Biochemist: Which surface does this minibinder cover on its target, a DUF882 domain-containing protein from Dysgonomonadaceae?

Target: MATQLTKNFTLEEMSHSNTAKARNMKNEPNIEQTDNLFRLCNRLLQPLREAYGEAFIISSGYRSPEVNKAVGGVPTSQHMKGQAADVSVKDPRKLLAALLRSGLDFDQAILYQDGRNNFLHMSYNSGHNRKQVLYSKGTKP

Starting binder: MERIDTETVDVNGQEYTEYEFEVDLSESQFEQVFELFNELPGDGHISLQEIDGVSILSLFAELSEEQVDDFQAKVDEIANQ

In silico complex, binder last:
């Protein structure tokens, strides 16, 4: 049975990692990280999904220190705090546009669309949201 | 065009130098700036956001002063089209 964080997001989904499964690693958030995932989903991802109108694929949510190192993540990644998710949809540029129209609060929204990556990275840090919108190198006009 | 600030900022867990330029760009002009940004060496991020009615172009990168000056000059040319 899945642990529901919101209508459309479960704890299992937000802590799923193909890298962890392939390498037989643990990827289990603690209580604080789970509370952060709850806030991320309730205050950002669920309302955005409802506004966007299509299902999200969470390609990366919570990352344990081992998983984060294995995927080349930096030691200060918000994924390790349960504060970030990489969302894969057909057109992450359209998802970004939906976020900006929604008026939802967020910390960082970073579009990765460089031919190898095609996702929107979003983070939520309650009380410290910067509402930064950034575009990574290699994105096509 | 004026460069407003430089500071070290965190983007997705990595620190970058932020270069801010106060500049108004149309959608077409920003597309040209985006192409310049993509040609810069190294990793980086870029944003264009209105803050308190002022349009701010922000470049997040690790560049030499010469590289930043060159980028700024090219953005200025685009903005004056």
């Amino acid at each position: 049975m899945a642990t529901q964080l919101t209508k459309n997001f479960t704890l299992e989904e937000m802590s799923h990692s193909n890298t962890a499964k392939a390498r037989n690693m643990k990827n289990e958030p603690n209580i604080e990280q789970t509370d952060n995932l709850f806030r991320l989903c309730n205050r950002l991802l669920q309302p955005l999904r409802e506004a966007y109108g299509e299902a999200f694929i969470i390609s990366s949510g919570y990352r344990s220190p081992e998983v984060n190192k294995a995927v080349g993540g930096v030691p200060t990644s918000q994924h390790m705090k349960g504060q970030a998710a990489d969302v894969s949809v057909k057109d992450p540029r359209k998802l970004l546009a939906a976020l900006l129209r929604s008026g939802l609060d967020f910390d960082q929204a970073i579009l990765y669309q460089d031919g190898r990556n095609n996702f929107l990275h979003m983070s939520y840090n309650s009380g410290h949201n910067r509402k930064q919108v950034l575009y990574s190198k290699g994105t096509k006009p | 065009m004026e460069r407003i600030d430089t500071e070290t900022v965190d983007v997705n867990g990595q620190e970058y130098t932020e270069y801010e330029f106060e500049v108004d760009l149309s959608e077409s002009q920003f597309e040209q700036v985006f192409e310049l940004f993509n040609e810069l060496p190294g990793d980086g991020h870029i944003s264009l956001q209105e803050i308190d009615g002022v349009s701010i172009l922000s470049l997040f990168a690790e560049l030499s002063e010469e590289q930043v000056d060159d980028f700024q000059a090219k953005v200025d040319e685009i903005a004056n089209q």

Structural biologist: Mainly the target's C-terminal strand and tail, R130 to P141, plus patches around T76, Q108 and H121. All structures and outcomes here are computed, not measured.

Biochemist: The starting binder is our reference. Its F37, in helix 1, rests against target S136 and K137. What is the outcome of F37→D?

Structural biologist: Severely impaired predicted binding, with no reliable placement. A short, charged side chain probably cannot replace the ring's broad packing surface.

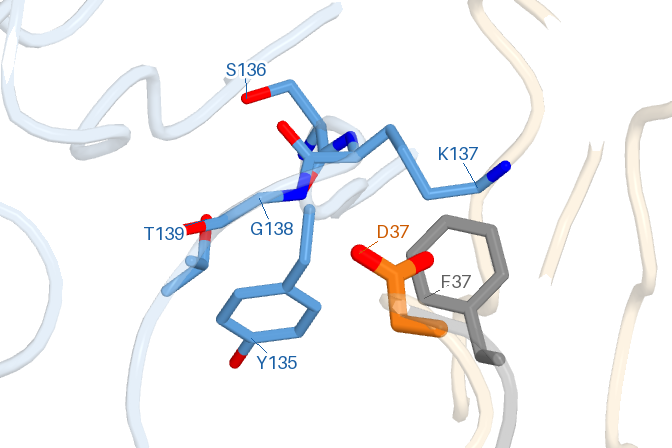
F37→D, overlaid on the earlier pose near target S136 and K137, with the old side chain gray, the new orange and target residues blue. These views use one predicted model apiece and draw its polar contacts as dashes; the description keeps to bonds found in a majority of the models.

Biochemist: Could D10→E + F34→I + G44→S + Q49→A boost predicted binding? D10 salt-bridges target R130, F34 contacts Y135 and T139, G44 hydrogen-bonds to K137, and Q49 to the K131 and V133 backbone.

Structural biologist: No, predicted binding falls. The pose is uncertain, and no single change can be blamed.

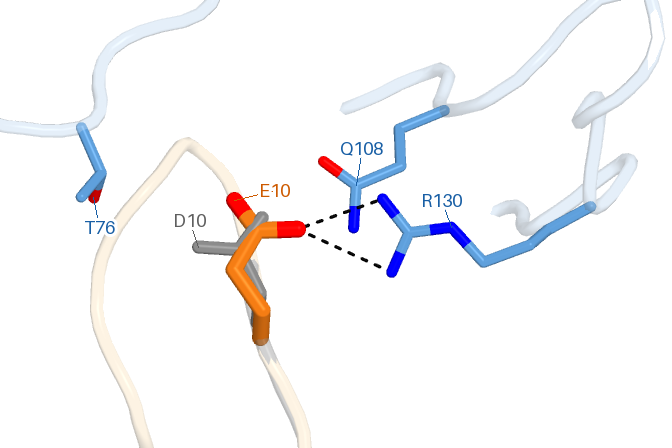
D10→E near target Q108 and R130.

Biochemist: F60, in strand 4, touches target L134. How would you classify F60→L?

Structural biologist: Neutral in the prediction, so the reference stays. Leucine still reaches L134, suggesting the ring is dispensable.

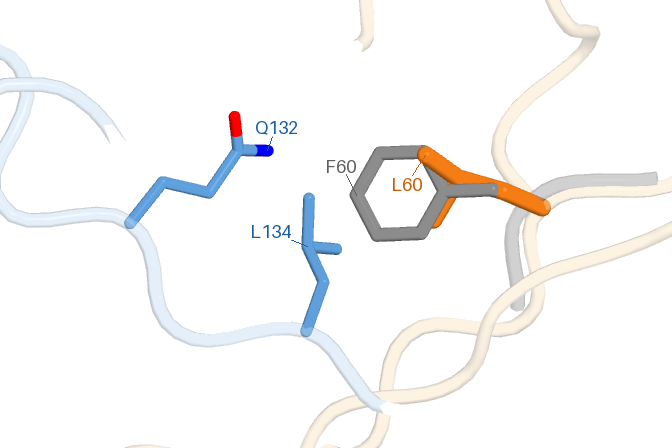
F60→L beside target Q132 and L134.

Biochemist: How does V11→L + Q14→A + E31→Q + H45→W alter the interaction? V11 touches target L134, Q14 meets V74, E31 meets P141, and H45 lies along L134 to S136.

Structural biologist: The predicted interaction is diminished. With no dependable pose, the cause stays unclear.

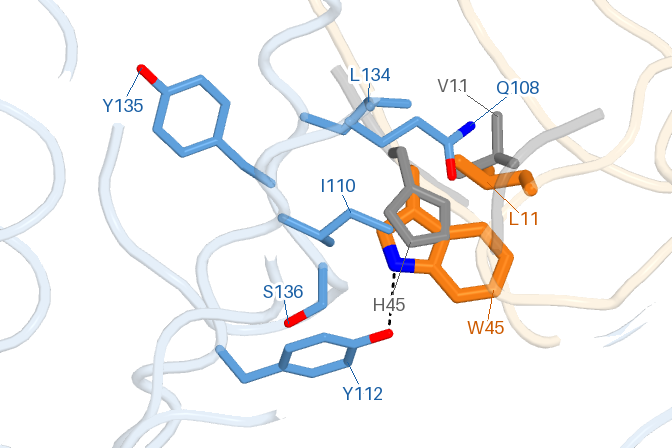
H45→W and V11→L near target I110, Y112 and L134.

Biochemist: How does H45→F alone fare, at that strand 3 position over target L134 to S136?

Structural biologist: It fares better in the prediction and becomes the reference. F45 keeps those contacts and adds target I110 and Y112. A nonpolar ring probably suits this hydrophobic patch better than histidine.

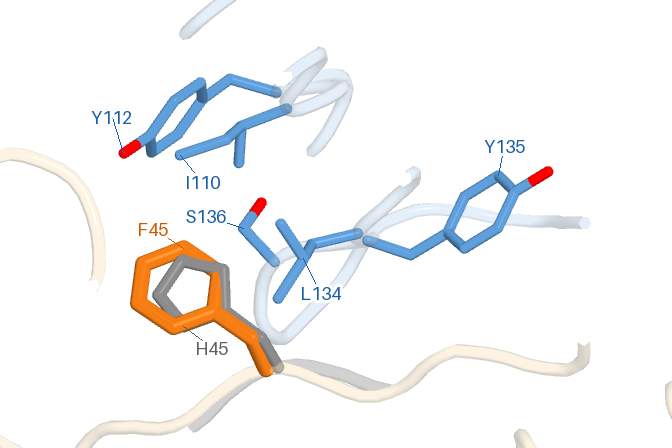
H45→F among target I110, Y112 and L134.

Biochemist: Characterise N12→K + F37→E + G42→W + G44→Y. Loop residue N12 contacts target Q108 and H121, F37 meets S136 and K137, G42's backbone bonds to K137, and G44 grazes that stretch.

Structural biologist: Predicted binding is greatly impaired, with no settled pose. Another acid at 37 is suspect, though crowding in the loops could contribute.

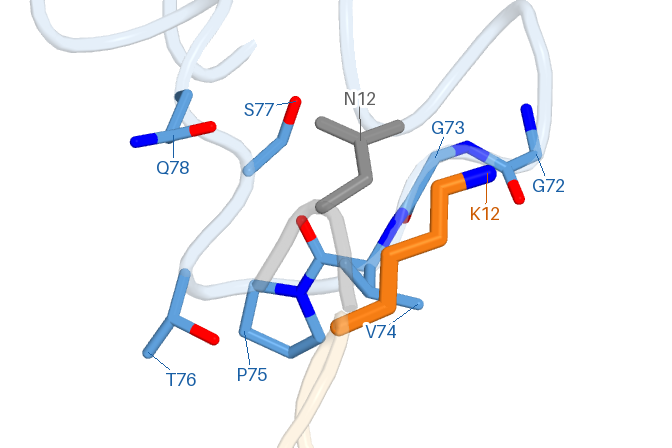
N12→K, overlaid on the earlier pose near target V74 to Q78.

Biochemist: Could N12→Q + P41→W strengthen predicted binding? N12 sits against target H121, while loop residue P41 only brushes K137.

Structural biologist: No, it is predicted to reduce binding sharply, and the binder cannot be placed with confidence. Glutamine may be too long, or proline may shape its loop; this trial cannot distinguish them.

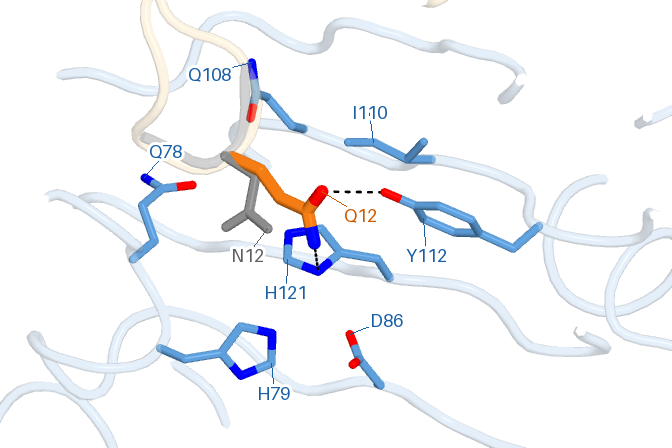
N12→Q near target Q108 and H121.

Biochemist: How would you classify F37→L, replacing the ring against target S136 and K137?

Structural biologist: Affinity-reducing, as modelled. Leucine keeps K137 but loses S136, and binder Q49 loses its hydrogen bonds. Hydrophobicity alone seems insufficient; the larger ring may steady the whole interface.

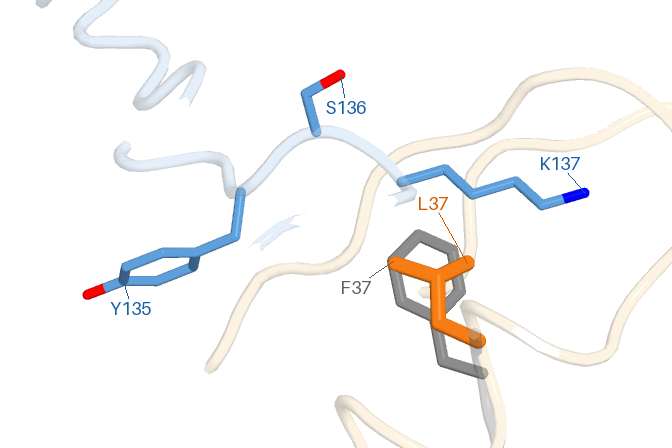
F37→L beside target Y135, S136 and K137.

Biochemist: Q49, in strand 3, bonds to the backbone of target K131 and V133 and touches Q132. What does Q49→G do?

Structural biologist: It diminishes the predicted interaction. Glycine makes no lasting contact. Binder S47 gains a hydrogen bond to V133, apparently too little to replace the amide.

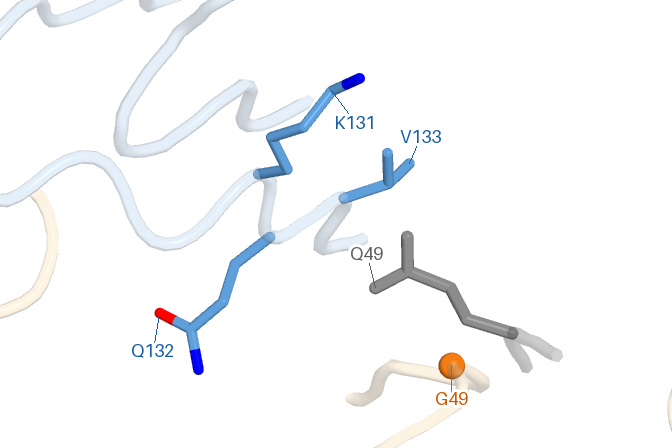
Q49→G opposite target K131, Q132 and V133.

Biochemist: How does N12→D compare with the reference, where asparagine contacts target Q108 and H121?

Structural biologist: It is predicted to fare better and is carried forward. Both contacts persist, and binder V11 now reaches target I110. Aspartate keeps asparagine's size, and its charge may suit the nearby histidine.

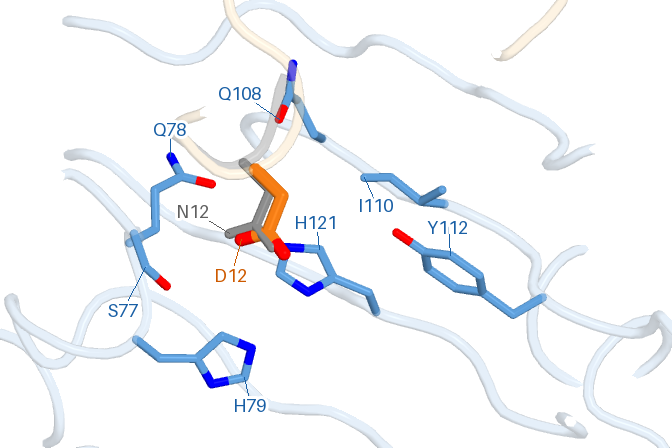
N12→D near target Q108, I110 and H121.

Biochemist: What is the outcome of E7→K + N38→D? E7, in strand 1, has no steady contact; N38, in helix 1, touches target G138 and bonds to its backbone.

Structural biologist: Improved predicted binding, so both join the reference. D38 keeps the hydrogen bond but not the packing, and K7 makes no stable contact. The contacts don't explain the gain.

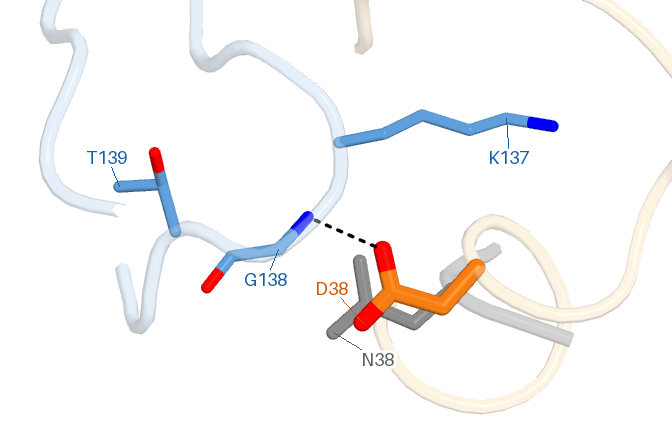
N38→D beside target K137, G138 and T139.

Biochemist: Could F37→L + G44→E boost predicted binding? F37 still meets target S136 and K137, and G44 just skims Y135 to K137.

Structural biologist: No, it is expected to weaken binding. E44 gains a salt bridge and backbone bond with K137, but L37 loses S136, and binder D38 and Q49 lose hydrogen bonds. This resembles F37→L alone, so the new charge pair apparently cannot compensate.

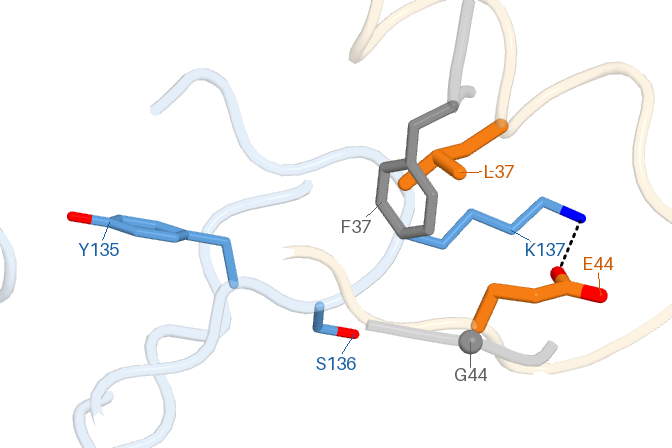
G44→E and F37→L near target S136 and K137.

Biochemist: Classify L36→V + I46→L + F60→L + D76→S. I46 pairs backbones with target Y135 and F60 touches L134; binder L36 and D76, both helical, make no regular contact.

Structural biologist: Predicted to enhance affinity, making this the reference. L46 and L60 preserve their contacts, binder S47 bonds to target V133's backbone, and F37 loses S136. F60→L was neutral earlier, but no individual change can take the credit.

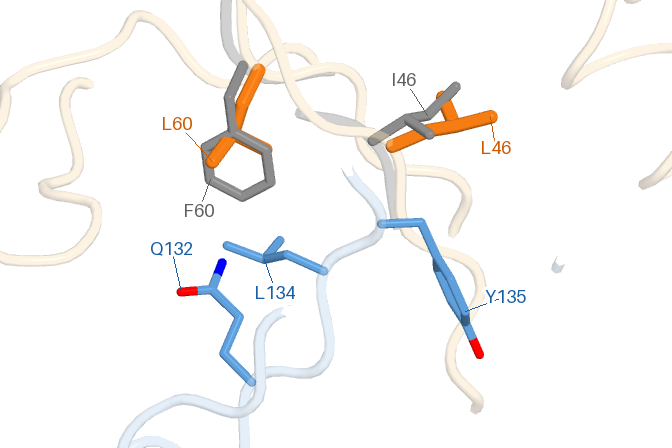
I46→L and F60→L near target L134 and Y135.

Biochemist: How does D10→E + D38→E + G44→D + F45→V alter the interaction? D10 bonds to target Q108 and R130, D38 to G138, G44 grazes K137, and F45 covers the I110 and Y112 patch.

Structural biologist: The predicted interaction is greatly diminished, leaving no trustworthy pose. Valine probably underfills that patch, but the other changes may matter too.

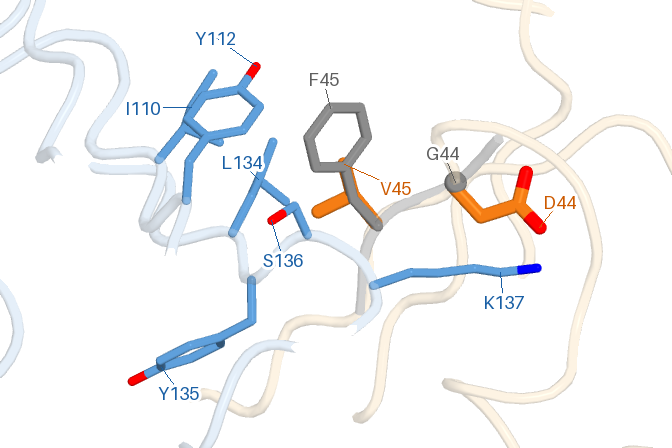
F45→V and G44→D, overlaid on the earlier pose near target Y112, L134 and K137.

Biochemist: How does Q49→E fare, replacing the amide bonded to the backbone of target K131 and V133?

Structural biologist: Worse, by prediction. Glutamate hardly reaches them, and binder S47 loses its bond to V133. Despite its similar size, it cannot donate hydrogen bonds to backbone carbonyls, which likely explains the loss.

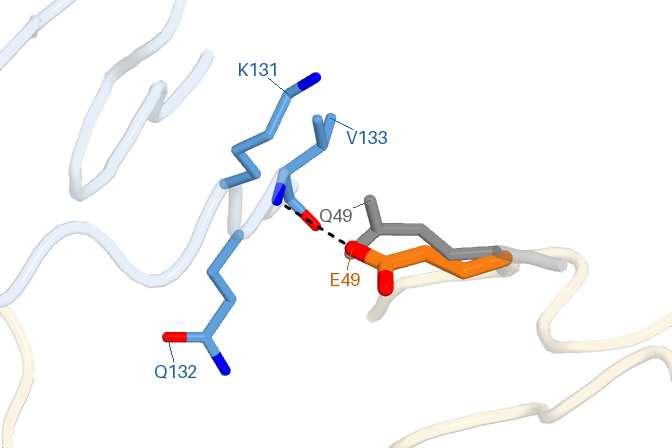
Q49→E opposite target K131, Q132 and V133.

Biochemist: F30, in helix 1, leans on target P141. Characterise F30→D.

Structural biologist: Predicted binding is essentially unchanged, and the reference stays. D30 lets go of P141 and binder F34 loses T139, suggesting those peripheral contacts contribute little.

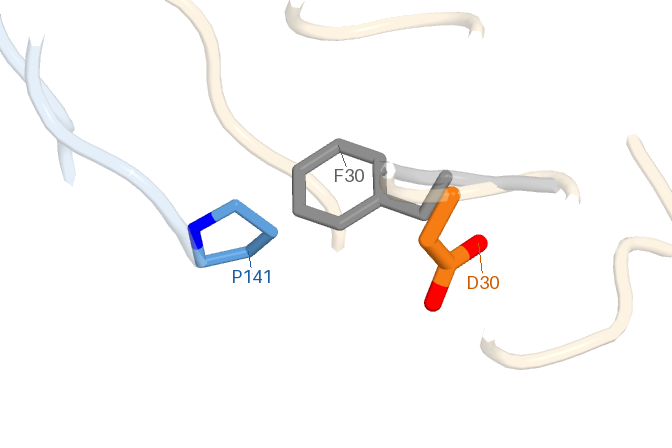
F30→D beside target P141.

Biochemist: Which design is best overall?

Structural biologist: The one carrying E7→K + N12→D + L36→V + N38→D + H45→F + I46→L + F60→L + D76→S. It is predicted to bind far better than the start, with a confidently modelled interface.

Final binder: MERIDTKTVDVDGQEYTEYEFEVDLSESQFEQVFEVFDELPGDGFLSLQEIDGVSILSLLAELSEEQVDDFQAKVSEIANQ

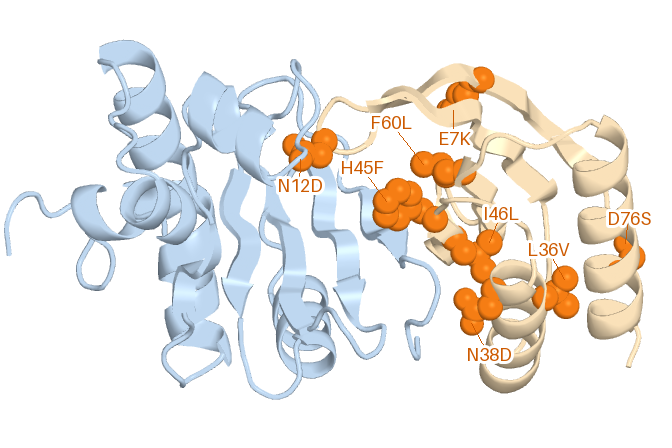
The final complex, with the target pale blue, the binder pale orange and changed side chains as orange spheres.

Biochemist: So what does this target want from a binder?

Structural biologist: The predictions favor a strand pairing with target Y135 through binder residue 46, with phenylalanine at 45 covering I110, Y112 and L134, and glutamine at 49 bonding to the target backbone. They favor phenylalanine at 37 against K137, and aspartate at 12, which in the final design touches H121 and bonds to S77, Q78 and Q108. Binder D10 keeps its salt bridge with R130, though it is never changed alone. Position 60 accepts leucine, and 30 tolerates aspartate.

They disfavor leucine or aspartate at 37, and glycine or glutamate at 49. Longer side chains at 12, replacements for G44, and tryptophan or valine at 45 appear only in combinations that fare worse, so those warnings are less certain.